Reshaping a nanobody against a bacterial BLUF domain-containing protein

The target is a bacterial BLUF domain-containing protein, with this sequence: MRTIYQSTDDLGHTLRALKMTKEGHNDPVYMGLVIQDREVLFRTRENSSRDFVLQKIKEFVAGNATSLVSQPA

The starting binder is a nanobody, with this sequence: QVKLQQSGGGLVQPGGSLRLSCAASESISGPHLRGWYRQAPGNQRELVATITRSSREIYADSVKGRFTISRDNAKNTVYLQMNNLEPGDTAVYYCNLVVVLSEDSVADYWGQGTQVTVSS

The predicted pose of the binder on its target:
Amino acid sequence: MRTIYQSTDDLGHTLRALKMTKEGHNDPVYMGLVIQDREVLFRTRENSSRDFVLQKIKEFVAGNATSLVSQPA
Amino acid sequence: QVKLQQSGGGLVQPGGSLRLSCAASESISGPHLRGWYRQAPGNQRELVATITRSSREIYADSVKGRFTISRDNAKNTVYLQMNNLEPGDTAVYYCNLVVVLSEDSVADYWGQGTQVTVSS
Repeated sequence: MRTIYQSTDDLGHTLRALKMTKEGHNDPVYMGLVIQDREVLFRTRENSSRDFVLQKIKEFVAGNATSLVSQPA
Repeated sequence: QVKLQQSGGGLVQPGGSLRLSCAASESISGPHLRGWYRQAPGNQRELVATITRSSREIYADSVKGRFTISRDNAKNTVYLQMNNLEPGDTAVYYCNLVVVLSEDSVADYWGQGTQVTVSS
């Protein structure tokens, strides 16, 4: 998977969106990651929408900044 | 590359318990996340639980209080203890490992899947 977006906030959360083309598929899929302190805190499902995975990792960071809660899949 | 070998699963009555295991073929050096996902026929694969390198746990709302994820670093293995099983937990369960290899590269590994059937 190739990183196509990355940002890091003031709390040290690194948000990544990754892109891949699966064998036998013409359309790319995306995955989002949240990384902090050399840990992967969260991954999204694979999704055909770049904006969807970006929204999910931003939502995770917003919830993680106030409290730890379960994220919907 | 890393291989994930799942074990456990099977047929159980409602209210029963099962423990799933997922062994990685080597230790994981670097930022990573391990987890369990499940897929019932006709549905998308859904999150069940994840555990970070430092053992921080996340659960789907539907399994909170019934399922427990854990890890044994000496064996490179993660576990899913499933208690008070319900027919709605019937699915193929997949373990997952996502590893950050570099600033530009991520590896995403999946186990072979284990059938869990909860039937009265």

The site lies mostly on the target's strands, with adjoining loops and part of a helix. It mixes greasy side chains (L18, M31, L33, V40, L41, F42) with charged ones (R16, E39, R43). The nanobody's CDR1 lies against target V40 through R43, CDR2 meets E39, and CDR3 stretches from R43 to T3. Residues are numbered sequentially along each chain, not by an antibody scheme.

All structures and outcomes here are computed, and no affinity has been measured. Each round mutates the reference, the best design so far, and is compared with it. Mutations are always in the binder.

Round 1 makes V100A in CDR3, where the valine grazes target R16, L33, I35 and V40. The variant is predicted to associate less readily than the reference. Alanine no longer reaches target L33, and the backbone hydrogen bond between binder D104 and target T3 is lost, although some packing appears elsewhere. The valine may help position the loop despite its light contact.

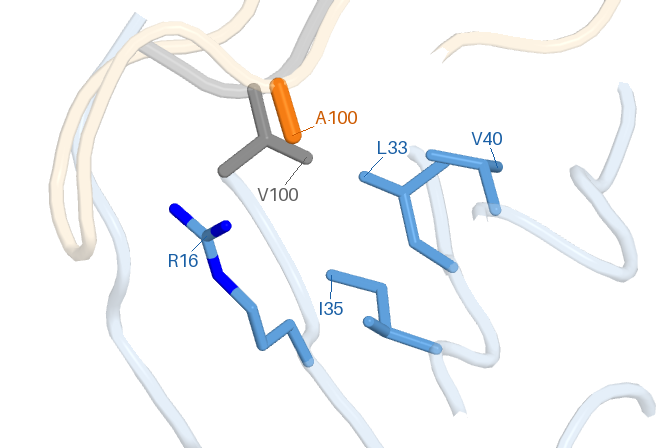
V100A beside target R16, L33, I35 and V40, with the old side chain gray, the new one orange and target residues blue, as in all close-ups. Here and below, any dashes link polar atoms that lie close in one sampled model; a bond that most other predictions lack is treated as absent in the text.

Round 2 makes L33Y/N96D/E103Q/S105G. Binder L33 in CDR1 packs against target V40 through R43. In CDR3, N96 hydrogen-bonds to target R43, the backbone of E103 bonds to target T3, and S105 brushes target M1 and T3. Carrying these mutations, the nanobody is probably a far weaker binder. No reliable pose emerges, so there are no new contacts to read, and the blame cannot be divided.

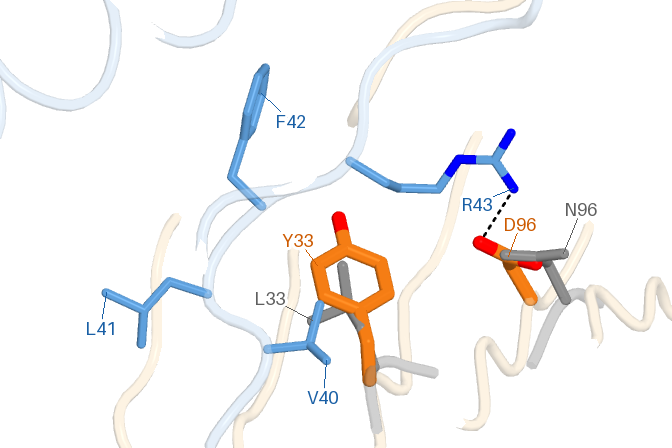
L33Y and N96D with target V40, L41, F42 and R43.

Round 3 makes V98S/S102R/E103Q/D104N, all in CDR3. V98 lightly touches target M31, L33, V40 and R43. The backbone of S102 bonds to target R16, and those of E103 and D104 to target T3. The set is predicted to render the binder much less sticky, and its placement becomes uncertain. Removing two acids and adding an arginine may be unwelcome on this arginine-rich surface, as may losing a greasy side chain.

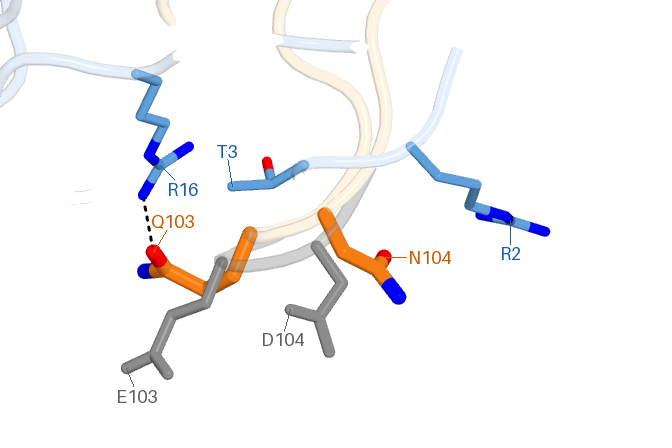
D104N and E103Q with target R2, T3 and R16.

Round 4 makes V100Q, replacing the valine that skims target R16, L33, I35 and V40. The computed binding outlook is strongly negative. Glutamine keeps only faint contact with target R16 and I35, the pose shifts, and binder S102 and E103 lose their backbone bonds to the target. Together with the alanine result, this suggests that the position needs a compact hydrophobic group large enough to reach the surface.

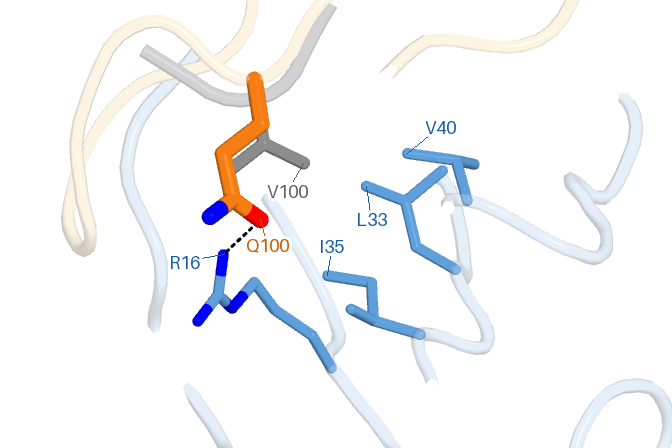
V100Q with target R16, L33, I35 and V40.

Round 5 makes L33M/Y59S/S102Q/V106Y. Binder L33 rests on target V40 through R43, and V106 in CDR3 on target L18 and L33. The backbones of Y59 in CDR2 and S102 bond to target S70 and R16, respectively. Predicted binding goes down sharply. The nanobody docks differently: M33 has no stable partner, S59 grazes target D10 and L11, Q102 grazes target R45, and Y106 lies on target F42 and F60. These contacts belong to another arrangement, so they say little about each residue's fit in the original one.

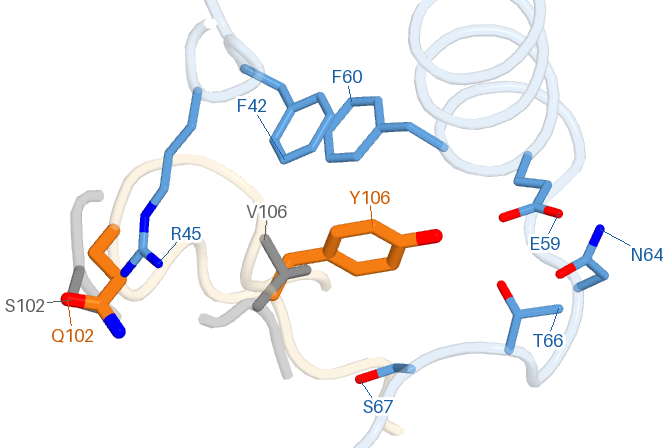
V106Y and S102Q with target F42, R45, E59, F60, N64, T66 and S67, the old binder laid onto the new pose.

Round 6 makes L33F alone, changing the leucine that lies along target V40, L41, F42 and R43. The variant is expected to associate less readily than the reference. Phenylalanine keeps most of those partners but loses target L41. Binder V98 gains packing on target R43, while V106 loses it on target L33. A flat, rigid ring probably fits this patch less well than a branched chain, even though both are hydrophobic.

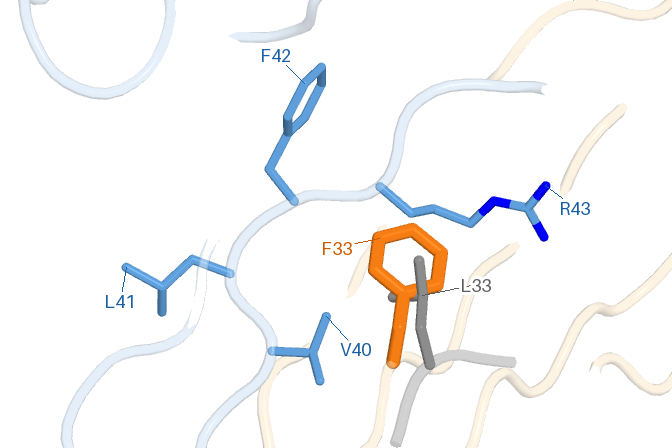
L33F with target V40, L41, F42 and R43.

Round 7 makes G30A in CDR1, at a glycine with no lasting target contact. With it, the nanobody is probably a much weaker binder. Alanine has no lasting contact either, but the surroundings change. Binder P31 leaves target R38, S102 loses its bond to target R16, and V106 leaves target L33, while binder H32, Q44 and W110 gain packing. An indirect effect on loop shape is possible, but the contacts do not explain the size of the drop.

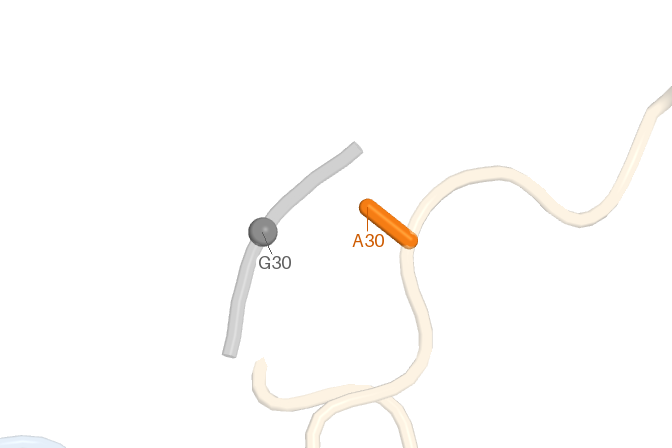
G30A with the old binder laid onto the new pose, and no target residue near enough to draw.

Round 8 makes D104N, where the aspartate's backbone bonds to the backbone of target T3. In the prediction, this leaves the binder about as sticky as before, and the reference stays. Asparagine keeps the same bond, as one would expect when the side chain takes no part in it. The charge appears dispensable here, and this mutation alone does not account for round 3.

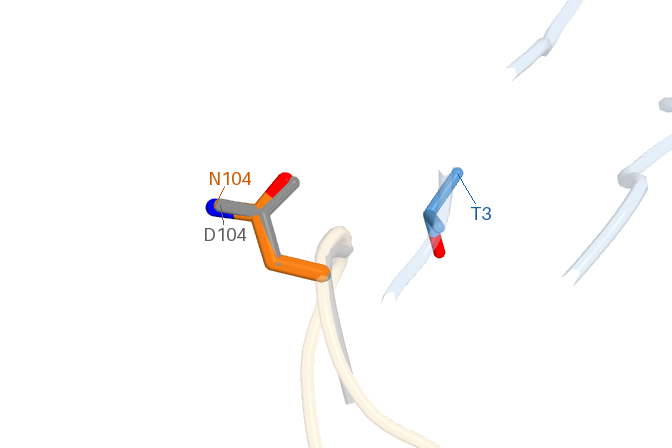
D104N with target T3.

Round 9 makes G30D/V98L/E103V/S105R. G30 has no regular partner, and V98 just reaches target M31, L33, V40 and R43. E103 bonds through its backbone to target T3, and S105 brushes target M1 and T3. The predicted binding outlook is positive, and all four mutations enter the new reference.

L98 now packs against target M31 and R43, V103 keeps the backbone bond and adds packing on target R16, and R105 rests on target M1. D30 still has no steady contact. Binder H32 gains target V40, while P31 loses target R38 and S102 its bond to target R16. D104 now leans on target R2 and trades its backbone-to-backbone bond for a side-chain bond to the T3 backbone. Better packing is a plausible reason, since arginine's carbon chain offers a surface for greasy neighbors, but no single mutation can take the credit. Given round 7, note that glycine is not essential at position 30, at least in this combination.

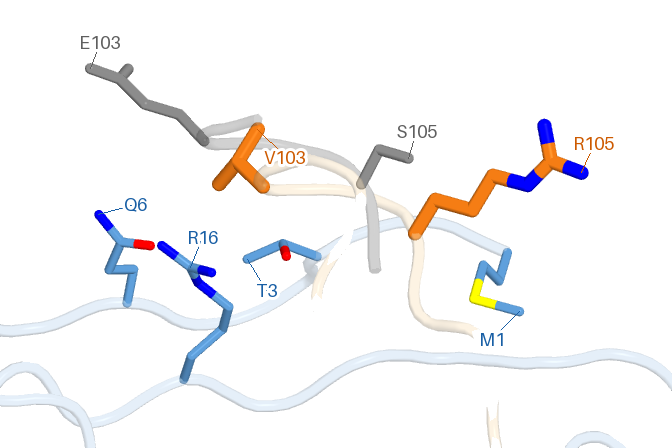
E103V and S105R with target M1, T3, Q6 and R16.

Round 10 makes H32A/V100A/V103T/R105K. H32 in CDR1 packs on target V40, and V100 lightly meets target R16, L33 and V40. V103 bonds to target T3 and packs on R16, and R105 lies against target M1. Modelled binding falls steeply. A32 and K105 keep their partners, and binder Y37 gains target R43. However, A100 loses steady contact, and T103 only grazes target T3, R16 and L18, without the backbone bond. Looser CDR3 contact is the likely cause, consistent with round 1.

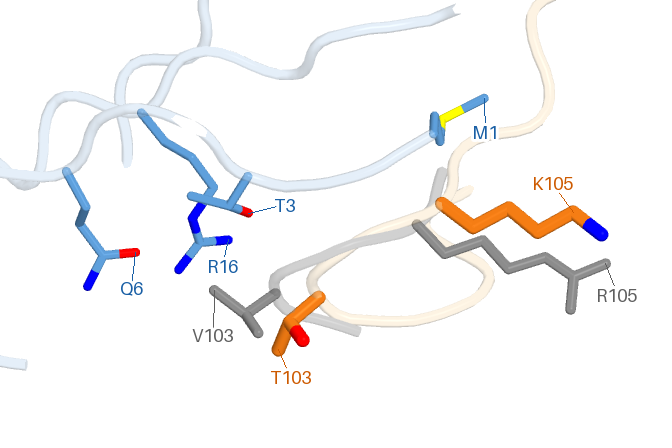
V103T and R105K with target M1, T3, Q6 and R16.

Round 11 makes H32F/T52F/R56F/N96D. H32 sits on target V40, and N96 bonds to target R43. In CDR2, T52 bonds to target E39 and packs on L41, while R56 skims target Q36, E39 and L41. The variant is predicted to associate far less readily, and it finds no dependable pose. Phenylalanine cannot make threonine's hydrogen bond, and the added rings may crowd the interface. N96D has now appeared in two poor combinations, but never alone.

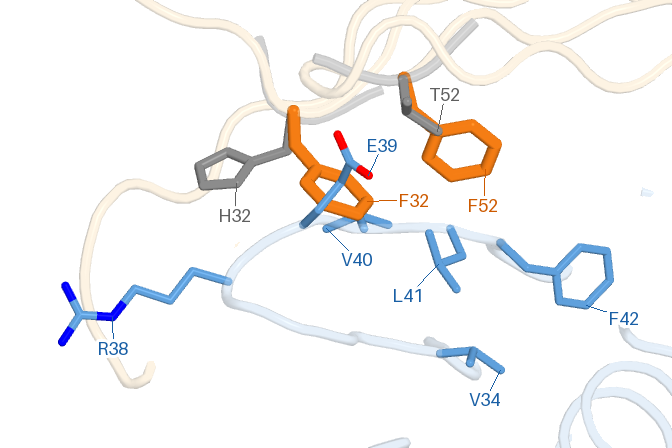
T52F and H32F with target V34, R38, E39, V40, L41 and F42, the variant laid onto the reference pose.

Round 12 makes L98K, at the leucine packed against target M31 and R43. Carrying it, the nanobody is probably a far weaker binder, and no convincing complex is modelled. Lysine would put a positive charge between a greasy methionine and an arginine, which likely costs both desolvation and repulsion.

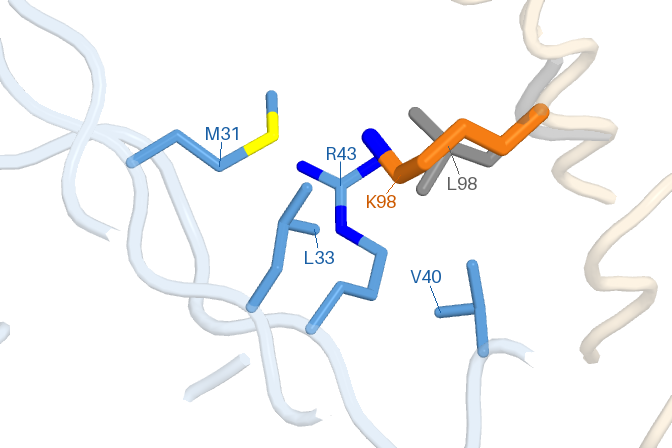
L98K with target M31, L33, V40 and R43, the variant laid onto the reference pose.

Round 13 makes L98Q, changing the same contact with target M31 and R43. This is expected to make the binder much less sticky, again without a trustworthy pose. Glutamine is neutral, so repulsion cannot be the whole explanation at this position. More likely, the spot needs a hydrophobic side chain.

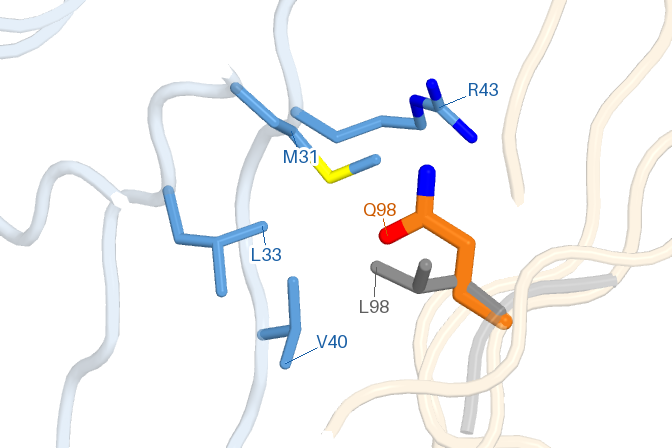
L98Q with target M31, L33, V40 and R43, the variant laid onto the reference pose.

Round 14 makes L33D/Y59M/L98S/V103D. Binder L33 packs on target V40, F42 and R43, and L98 on target M31 and R43. V103 engages target T3 and R16, while Y59 now has no steady partner. The computed outlook for binding is very poor, and the docking is unresolved. Replacing several greasy contact residues with polar or charged ones probably strips away too much packing, though their separate costs are unknown.

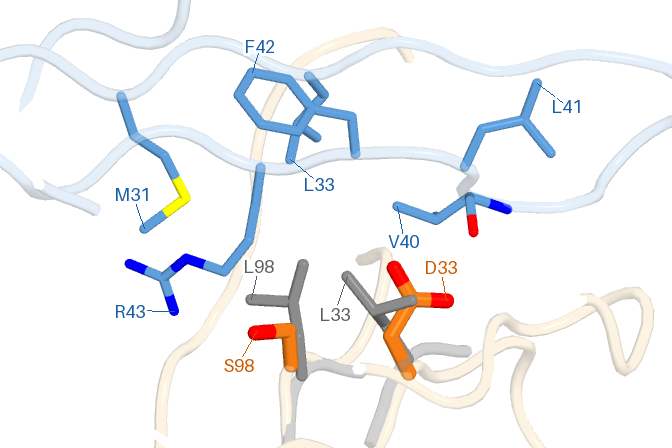
L33D and L98S with target M31, L33, V40, L41, F42 and R43, the variant laid onto the reference pose.

Round 15 makes R53T in CDR2, where the arginine only brushes target E39. Predicted binding goes up, and the mutation is carried into the reference. Threonine hydrogen-bonds to target E39, binder P31 regains target R38, and V100 packs on target V40 as H32 leaves it. A short hydroxyl side chain seems better placed for this glutamate than a long, flexible cation. It may also avoid repulsion from target R38, which lay close to the arginine in the starting design.

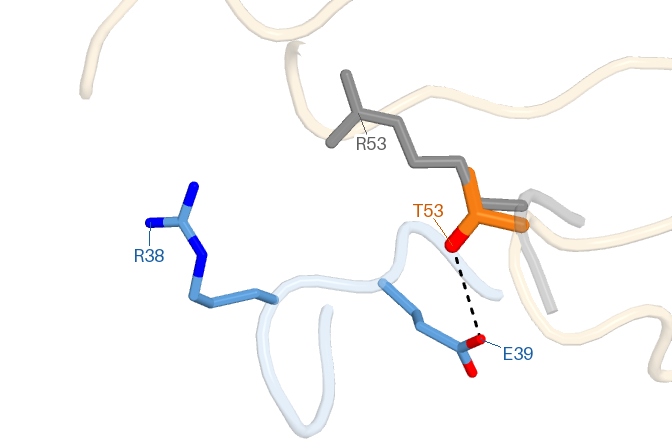
R53T with target R38 and E39.

Round 16 makes Y59K/N96L/L98Y/D108T. Y59 has no persistent contact, but the other three converge on target R43. N96 hydrogen-bonds to it, L98 packs on it and on target M31, and D108 in CDR3 forms a salt bridge with it while lying near the like-charged target E46. The variant is expected to associate far less readily, and its pose cannot be trusted. Removing the arginine's polar partners while enlarging its hydrophobic neighbor is a plausible cause, although none of these changes is isolated.

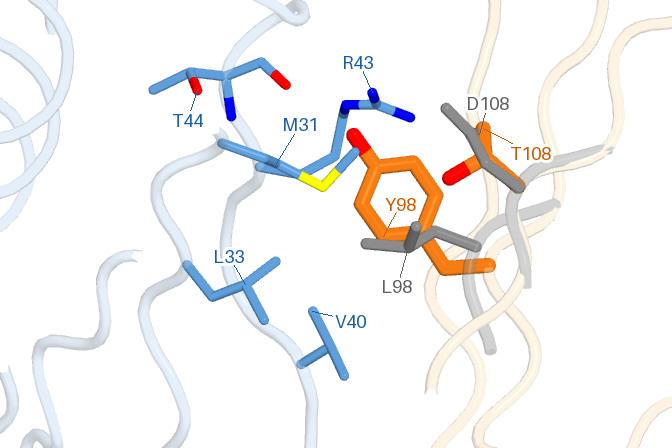
L98Y and D108T with target M31, L33, V40, R43 and T44, the variant laid onto the reference pose.

Round 17 makes D104Y, where the aspartate packs on target R2 and bonds to the backbone of T3. With tyrosine, the nanobody is probably a much weaker binder. The new residue only skims target M1, R2 and T3, and the hydrogen bond is gone. Since asparagine is tolerated in the starting design, small size and hydrogen-bond geometry may matter more here than charge.

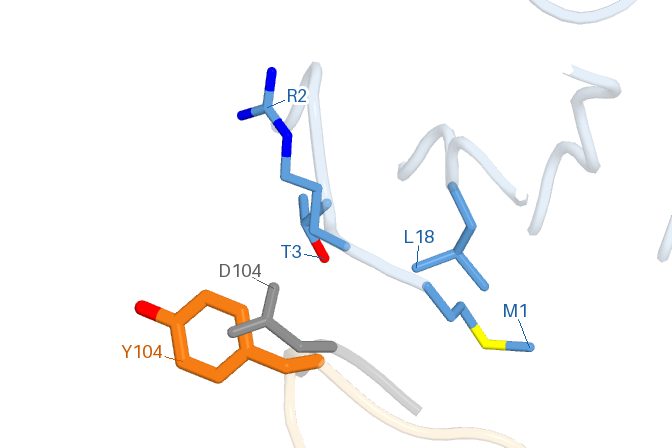
D104Y with target M1, R2, T3 and L18.

The best design is the reference from round 15, carrying G30D/R53T/V98L/E103V/S105R. It is predicted to bind far better than the start, with a confidently modelled interface. Its sequence is: QVKLQQSGGGLVQPGGSLRLSCAASESISDPHLRGWYRQAPGNQRELVATITTSSREIYADSVKGRFTISRDNAKNTVYLQMNNLEPGDTAVYYCNLLVVLSVDRVADYWGQGTQVTVSS

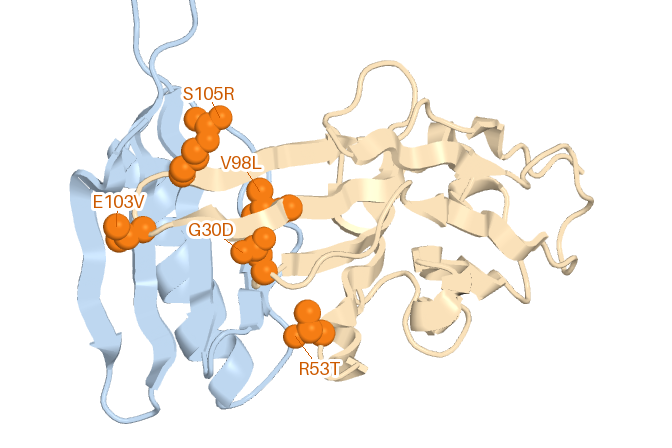
The whole final complex, with the target pale blue, the binder pale orange and the side chains that differ from the start as orange spheres.

The predictions favor a hydrophobic center built from aliphatic side chains. In the best design, binder L33 covers target V40, L41 and F42, L98 meets target M31 and R43, V100 meets target V40, and V106 meets target M1, L18 and M31. Single mutations argue against phenylalanine at binder position 33, lysine or glutamine at 98, and alanine or glutamine at 100.

Around that center, the predictions favor short polar partners. Binder T52, T53 and S54 hydrogen-bond to target E39, with threonine preferred over arginine at 53. Binder N96 and D108 engage target R43, while R56 bonds to target N64 and I58 packs on target F60. Of these positions only 53 is tested alone, so the case for the others is less direct.

Near the target's N-terminus, the favored arrangement has binder V103 packing on target R16 and a small polar residue at 104, both bonding to target T3. The modelled results warn against tyrosine at 104, against alanine at 30 despite its lack of contact, and against combinations that remove the polar partners of target E39 or R43.